User: My target is the tr-type G domain of translation initiation factor IF-2 from Pelagibacter ubique, and my starting design is a 94-residue minibinder.

Target: NRPPIVTVMGHVDHGKTSVLDVLRSANVVSGEFGGITQHIGAYQIQHESNKLTFIDTPGHAAFTEMRARGSKLTDVVVLVVAADDGVKPQTIESIKHAKAANVPIVVAINKCDLPEADPQKIKNQLLEYELIAEDLSGDTLMVEISAKNKKNLDKLVESIVLQAEILD

Starting binder: LLRRIEKMRPEFKGTPLQEDFEQLLEAFEPVVRFKEEGNDDLDEARRYYRRLDRLKRRMERRHGKGTIKAKFLVVFFNMAMKFARKEIERIERQ

Computed backbone of the complex, before any changes:
């Protein structure tokens, strides 16, 4: 019954830090004591009735640590992709790491507040990497968000929780 | 697959999606049985696929604004339809 452990990955400047900061600032209780894994740099948030543990280290480091410990560290990867920029080299690298570790991916299509944002283009680009959105008849949840405007972050959290439950 | 989807029943119980979730399970169970029995009836496999597709479209019309749970139910329909499509393809190769 432990909260799902989540790693946030994505290309530089696509907003993975912004997503983490907003989730932390909006949902952390002042009584939160002790990242359960102080050696890894993790913190726990609560959103409504759901608790999540986020790893505060670079995503590839989480997978290296998992191999060193001989156990699964991450239950769900959140892949942050900016809707105005698209799939980039670190996006591709993140997908490869998550798939190699057999960790399911929830896609956060960020920066959907920008006029240049094209979430459908992002969904189409991800098809090449076998991440197929549910509205394209696939099995990958993709959530359109804006960390800047704090839009749909509750939906992102719910997606993560439900994705982790399917794994059980 | 079917057993994992069944474990999600509590998430849909008491929601507007409950009926659609139960219809998914009812429609998918015979597809799993079809494969387990090694059934080669192409028309039957196609009927299972079409039933899943009809139920998916109906669910999308009724709940098309898309809560996250509705999106997951669409994912479950997509997975069940892929399962049925694989059976159709297996038989067509014979």

How does the binder sit?

Reply: Structures and binding outcomes alike reflect a computer model's assessment of each variant, not measurements. The binder mainly uses helices 1 and 4. Its Met8, Glu11, Ile68, Phe72 and Phe76 lie along the target helix that carries Leu162 and Ile166. Its Lys71, Val74, Val75, Asn78 and Met79 face an acidic target loop containing Glu134 and Asp139.

User: How do arginine in place of Lys65, glutamate in place of Gly66 and arginine in place of Lys71 alter the way the binder recognises the target?

Reply: Predicted recognition improves greatly, and this mutant becomes the running best. Lys65, in a binder loop, has no steady partner, whereas Arg65 reaches the target's Glu134 and Asp135. Arg71 keeps lysine's salt bridge to target Glu134 and hydrogen bond to the Met142 backbone, while position 66 still only grazes target Lys155. Arginine's broad charged group may suit the acidic loop, but the three changes share the credit.

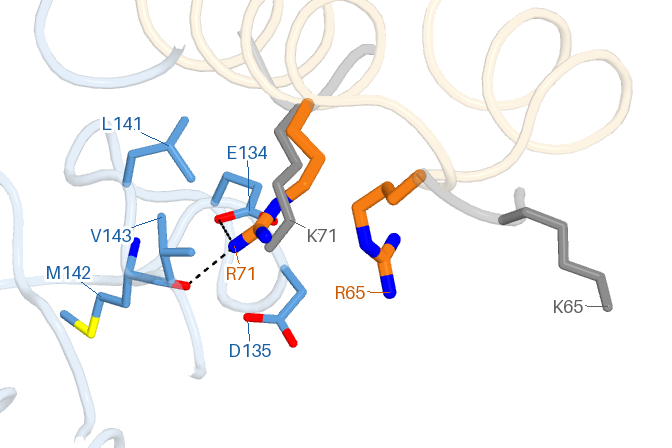
Arginines in place of Lys71 and Lys65 near target Glu134, Asp135 and Met142, with old side chains gray, new ones orange and target residues blue. These views use one predicted model apiece and draw its polar contacts as dashes; the description keeps to bonds found in a majority of the models.

User: Should I prioritize asparagine in place of Met79?

Reply: There is no particular reason to, as predicted binding is about unchanged. Methionine rests against the target's Asp139 and the shorter asparagine hardly reaches it, suggesting that this contact matters little. The running best stays.

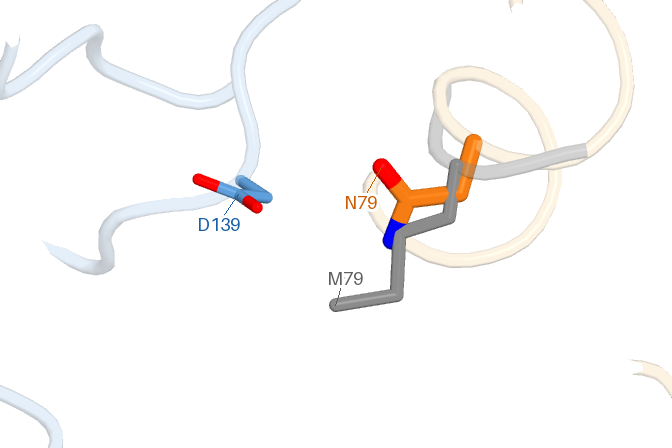
Asparagine in place of Met79, with target Asp139.

User: Does the mutant with arginine in place of Glu11, lysine in place of Ile68 and arginine in place of Val75 hold on more tightly?

Reply: Seemingly not; its predicted grip loosens sharply, so it is dropped. In the running best, Glu11 touches target Leu162 and Glu165, Ile68 lies against target Lys155, Glu158 and Ser159, and Val75 meets target Asp139. The mutant cannot be placed reliably, so there are no new contacts to explain the loss.

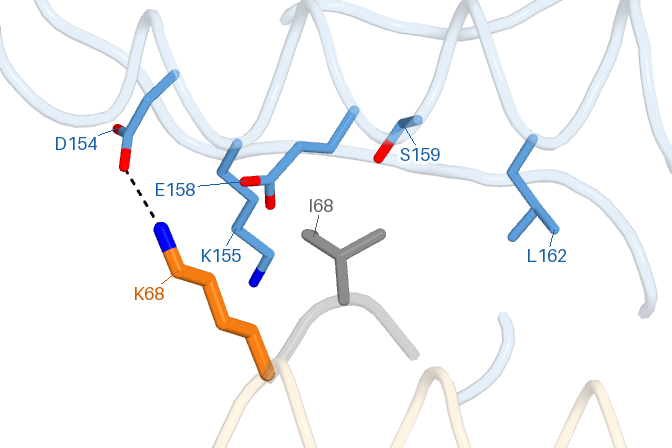
Lysine in place of Ile68, with target Lys155, Glu158 and Ser159.

User: How is the thermodynamic favourability of binding affected by lysine in place of Arg4 and glutamine in place of Met8?

Reply: It is predicted to go down, and the pair is set aside. Lys4 leans on the target's Leu167, which arginine only brushes. Met8 covers target Glu165 and Ile166, but glutamine keeps only Ile166. A polar amide may suit that greasy surface less well, though neither change is isolated here.

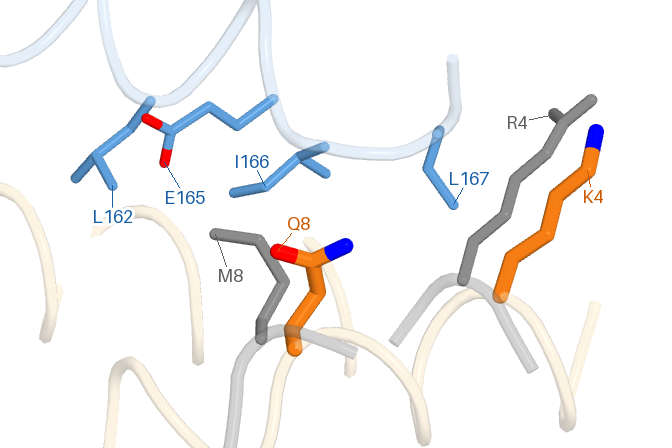
Glutamine in place of Met8 and lysine in place of Arg4, with target Glu165, Ile166 and Leu167.

User: Do isoleucine in place of Arg4, tyrosine in place of Ile68 and methionine in place of Arg71 make the binder stickier?

Reply: No, it is modelled as far less sticky, and the running best stands. Methionine cannot form Arg71's salt bridge to target Glu134, and tyrosine may crowd the target helix where Ile68 fits. Both explanations are tentative, because the mutant's position on the target is uncertain.

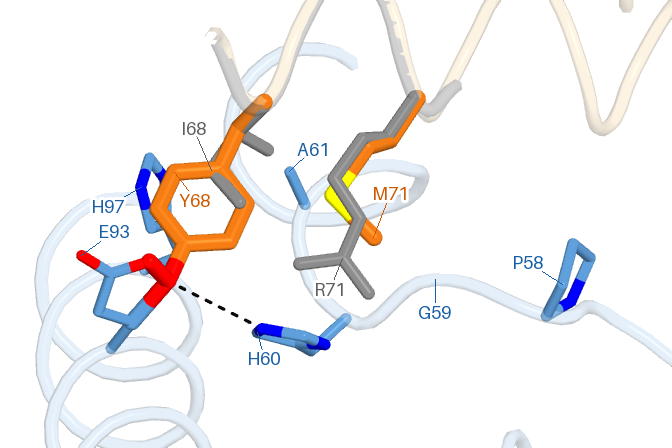
Tyrosine in place of Ile68 and methionine in place of Arg71, with the old binder laid onto the new pose near target His60, Glu93 and His97.

User: Does methionine in place of Arg71, on its own, cost us anything?

Reply: Yes, much of the predicted binding is lost, so Arg71 stays. This change alone leaves no trustworthy bound arrangement. Methionine has neither the charge to pair with target Glu134 nor a side-chain donor for the Met142 backbone, which suggests that those links help anchor helix 4.

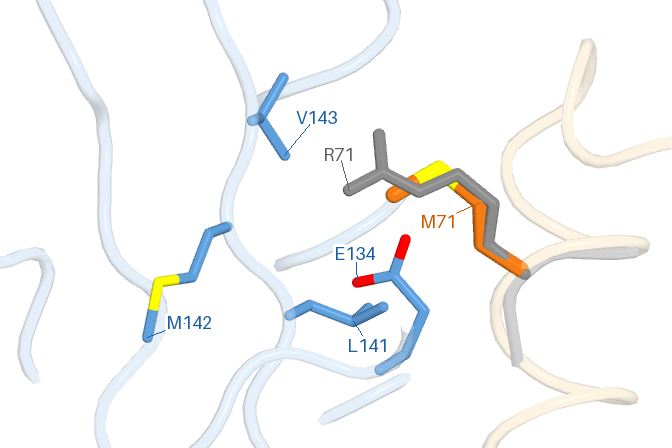
Methionine in place of Arg71, with target Glu134, Leu141 and Met142.

User: How do lysine in place of Arg4 and leucine in place of Phe76 alter recognition?

Reply: Computed recognition improves, making this the running best. Lys4, like arginine, only skims the target's Ile166 and Leu167, and Leu76 keeps phenylalanine's contact with Ile166. Nearby, target Leu141 trades the binder's Arg71 for Val75, and binder Phe72 leaves target Ser159 and Gln163. The smaller leucine may let helix 4 settle differently, though this pair alone cannot show that.

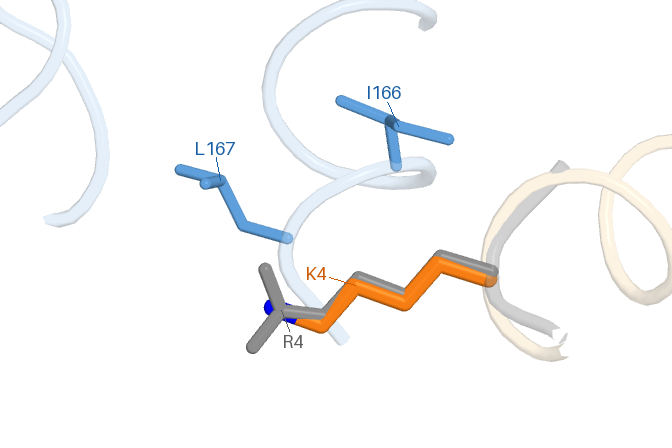
Lysine in place of Arg4, with target Ile166 and Leu167.

User: Should I prioritize leucine in place of Glu11 together with serine in place of Phe72?

Reply: No, deprioritize them; predicted binding falls. Phe72 spans a hydrophobic patch formed by the target's Leu141, Leu162 and Ile166, which the small, polar serine scarcely reaches. Leu11 keeps target Leu162 but loses Glu165. Uncovering the patch is a plausible cause, although either change could contribute.

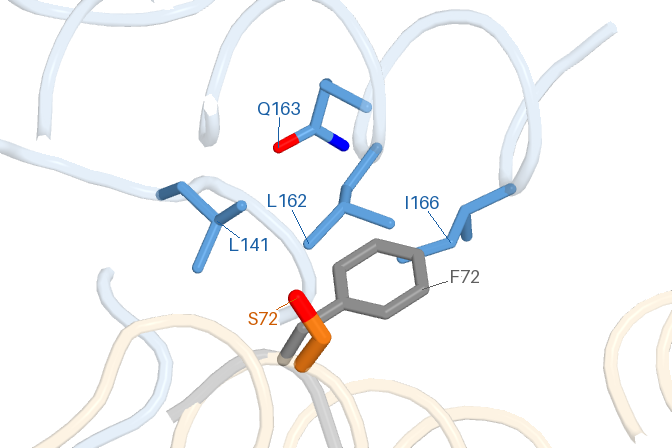
Serine in place of Phe72, with target Leu141, Leu162 and Ile166.

User: Does the mutant with lysine in place of Val74 hold on more tightly?

Reply: Seemingly not; its modelled grip stays similar, and Val74 remains. Both side chains lie against the target's Glu134, and lysine forms no salt bridge with it. Placing a positive charge beside an acid does not guarantee that they pair.

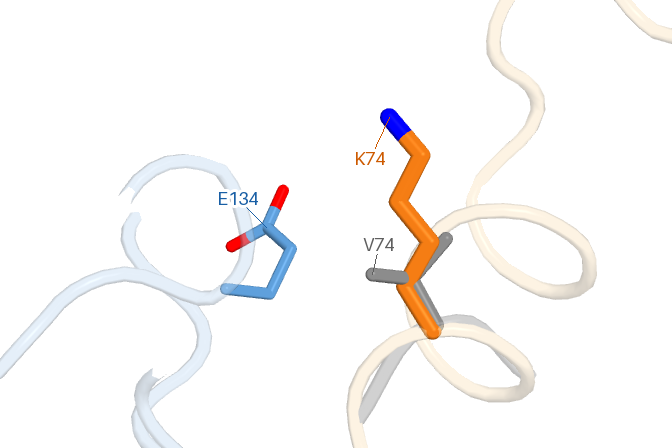
Lysine in place of Val74, with target Glu134.

User: How is the favourability of binding affected by histidine in place of Met8, phenylalanine in place of Leu76 and threonine in place of Asn78?

Reply: It drops steeply in the prediction, so none is kept. Met8 and Leu76 both touch the target's Ile166, while Asn78 hydrogen-bonds to the target backbone at Glu134 and Gly138. Threonine may be too short to make those bonds, but with three changes and no dependable placement, the cause stays open.

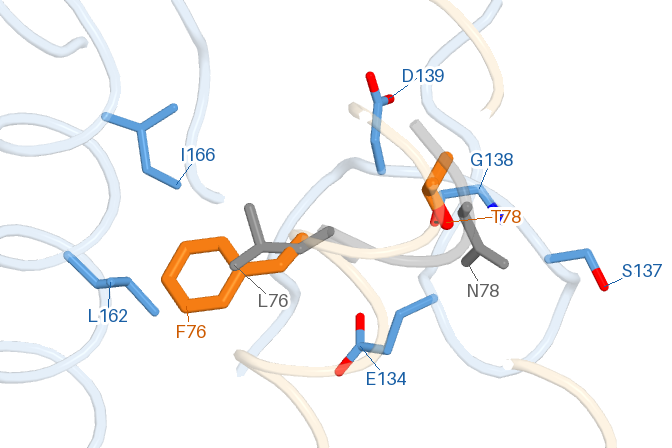
Threonine in place of Asn78 and phenylalanine in place of Leu76, with target Glu134, Gly138 and Ile166.

User: Does arginine in place of Lys4 make the binder stickier?

Reply: Yes, it is predicted to be slightly stickier and becomes the running best. Where lysine makes only glancing contact, arginine now rests on the target's Ile166 and hydrogen-bonds to its backbone, which may explain the small gain. This mutant differs from the earlier running best with Arg4 only by Leu76, so leucine earns credit of its own.

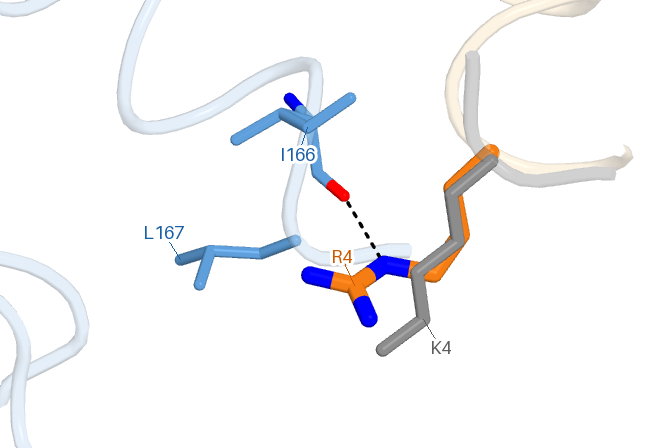
Arginine in place of Lys4, with target Ile166 and Leu167.

User: Do arginine in place of Glu11, methionine in place of Arg71 and alanine in place of Val74 cost us anything?

Reply: Yes, predicted binding declines, and the running best stands. Arg11 turns a like-charge encounter with target Glu165 into a salt bridge and also hydrogen-bonds to target Asn50. Met71 and Ala74 still touch target Glu134, but Arg71's salt bridge and backbone bond are gone. That loss probably outweighs the new links, given how Met71 fares alone.

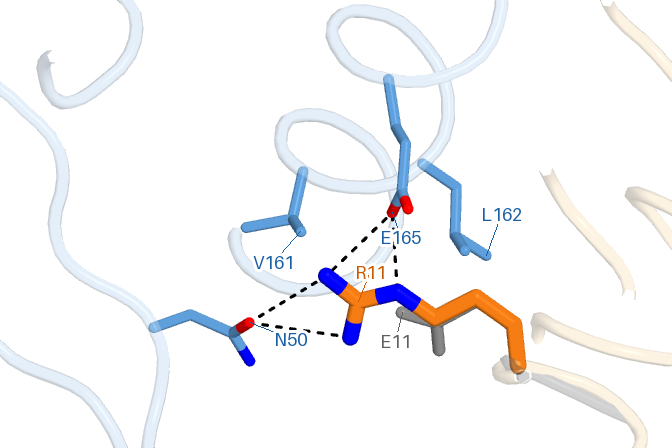
Arginine in place of Glu11, with target Asn50, Leu162 and Glu165.

User: How does asparagine in place of Glu11 alter recognition?

Reply: Predicted recognition is essentially unchanged, so Glu11 stays. Asparagine keeps the contact with target Leu162 and hydrogen-bonds to Glu165, removing the like-charge pairing. Meanwhile, binder Arg4 loses its backbone bond and Phe72 slips off target Leu141, so gains and losses may cancel.

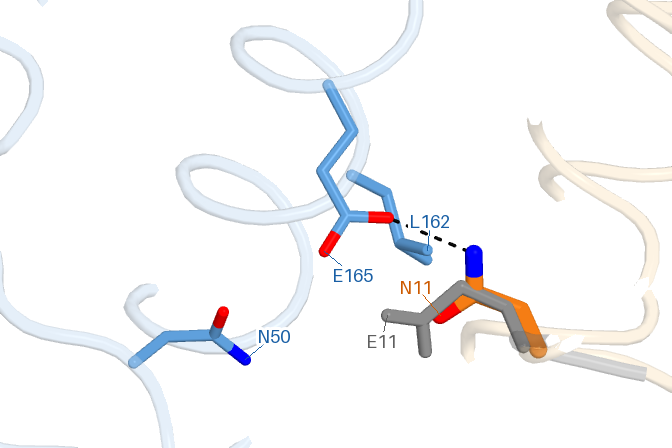
Asparagine in place of Glu11, with target Leu162 and Glu165.

User: Should I prioritize arginine in place of Lys7 together with lysine in place of Arg71?

Reply: No, leave them out; computed binding falls a long way. Lys7 hardly engages, whereas Arg7 forms a salt bridge with target Asp168 and a hydrogen bond to the Leu167 backbone. Lys71 keeps both of arginine's polar links. Binder Arg4 loses its backbone bond and Met8 leaves target Leu162, but the contacts do not readily explain so large a fall.

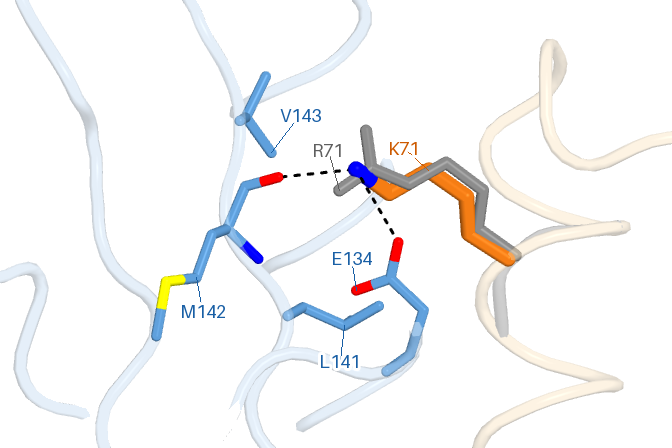
Lysine in place of Arg71, with target Glu134 and Met142.

User: Does the mutant with threonine in place of Glu11 and tyrosine in place of Leu76 hold on more tightly?

Reply: Seemingly not; its expected grip is far looser, and neither change is kept. Thr11 hydrogen-bonds to target Glu165 but gives up Leu162, as does binder Met8. Tyr76 still touches target Ile166, while binder Phe72 loses it. The bulky ring may disturb its neighbours, consistent with leucine outranking phenylalanine, though threonine could share the blame.

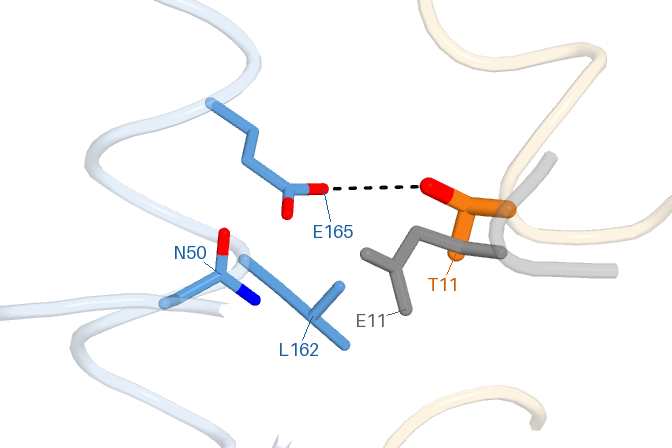
Threonine in place of Glu11, with target Leu162 and Glu165.

User: How is the favourability of binding affected by lysine in place of Met8?

Reply: It is computed to go down, so Met8 stays. Methionine lies across the target's Leu162, Glu165 and Ile166. Lysine keeps the packing only at Ile166, while hydrogen-bonding to the target backbone at Val161, Leu162 and Ala164. Those bonds may not repay the lost nonpolar contact and the cost of taking a charge out of water.

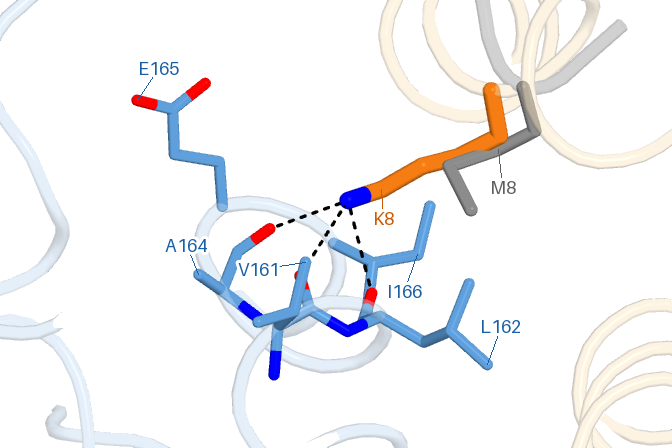
Lysine in place of Met8, with target Val161, Leu162, Ala164 and Ile166.

User: Does lysine in place of Val75 make the binder stickier?

Reply: No, it is predicted to be about equally sticky, and Val75 remains. Valine touches the target's Asp139 and Leu141. Lysine gives up Leu141 and adds a hydrogen bond to the Asp139 backbone, without a salt bridge there. Even with binder Arg4 and Met79 gaining contacts, the trade appears even.

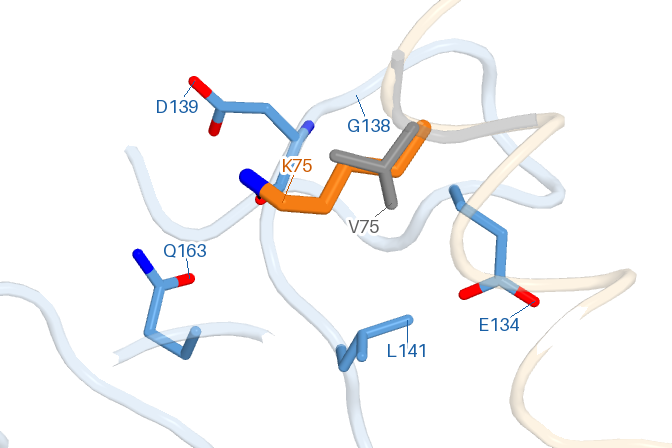
Lysine in place of Val75, with target Asp139 and Leu141.

User: Which design ranks best overall?

Reply: It is the one with arginine in place of Lys65, glutamate in place of Gly66, arginine in place of Lys71 and leucine in place of Phe76. Its predicted binding is far better than the starting design's, and its interface is modelled with confidence.

Final binder: LLRRIEKMRPEFKGTPLQEDFEQLLEAFEPVVRFKEEGNDDLDEARRYYRRLDRLKRRMERRHGRETIKARFLVVLFNMAMKFARKEIERIERQ

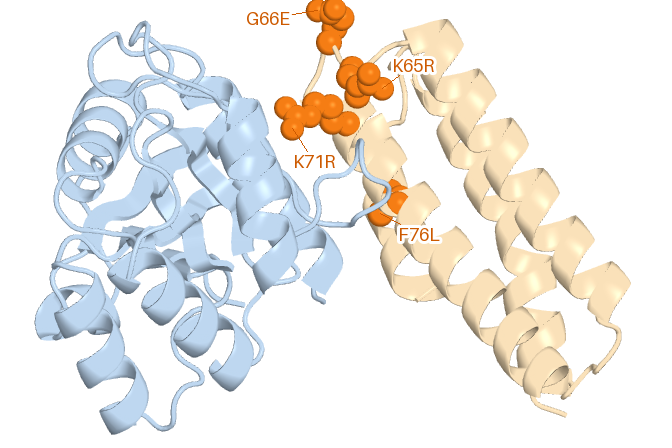
The whole final complex, with the target pale blue, the binder pale orange and side chains that differ from the start as orange spheres.

User: What does this target want from a binder?

Reply: At the target's acidic loop, the predictions favor binder Arg71, which pairs with Glu134 and bonds to the neighbouring Met142 backbone. Methionine there is very costly, and lysine looks inferior, though it is only compared alongside other changes. The binder's Arg65 and Asn78 also engage this loop, but neither is tested alone.

Over the target's Leu141, Leu162 and Ile166, they favor nonpolar binder side chains: flexible Met8, moderately sized Leu76 and probably aromatic Phe72, with Ile68 further along the target helix. Arginine has a slight edge over lysine at binder position 4. Asparagine at 11 or 79 and lysine at 74 or 75 are tolerated without predicted gain.

They argue against removing the charge at binder position 71, adding a positive one at 8, placing a ring at 76 and, less certainly, shrinking 72. Extra hydrogen bonds and salt bridges do not reliably improve predicted binding when existing contacts are lost in exchange.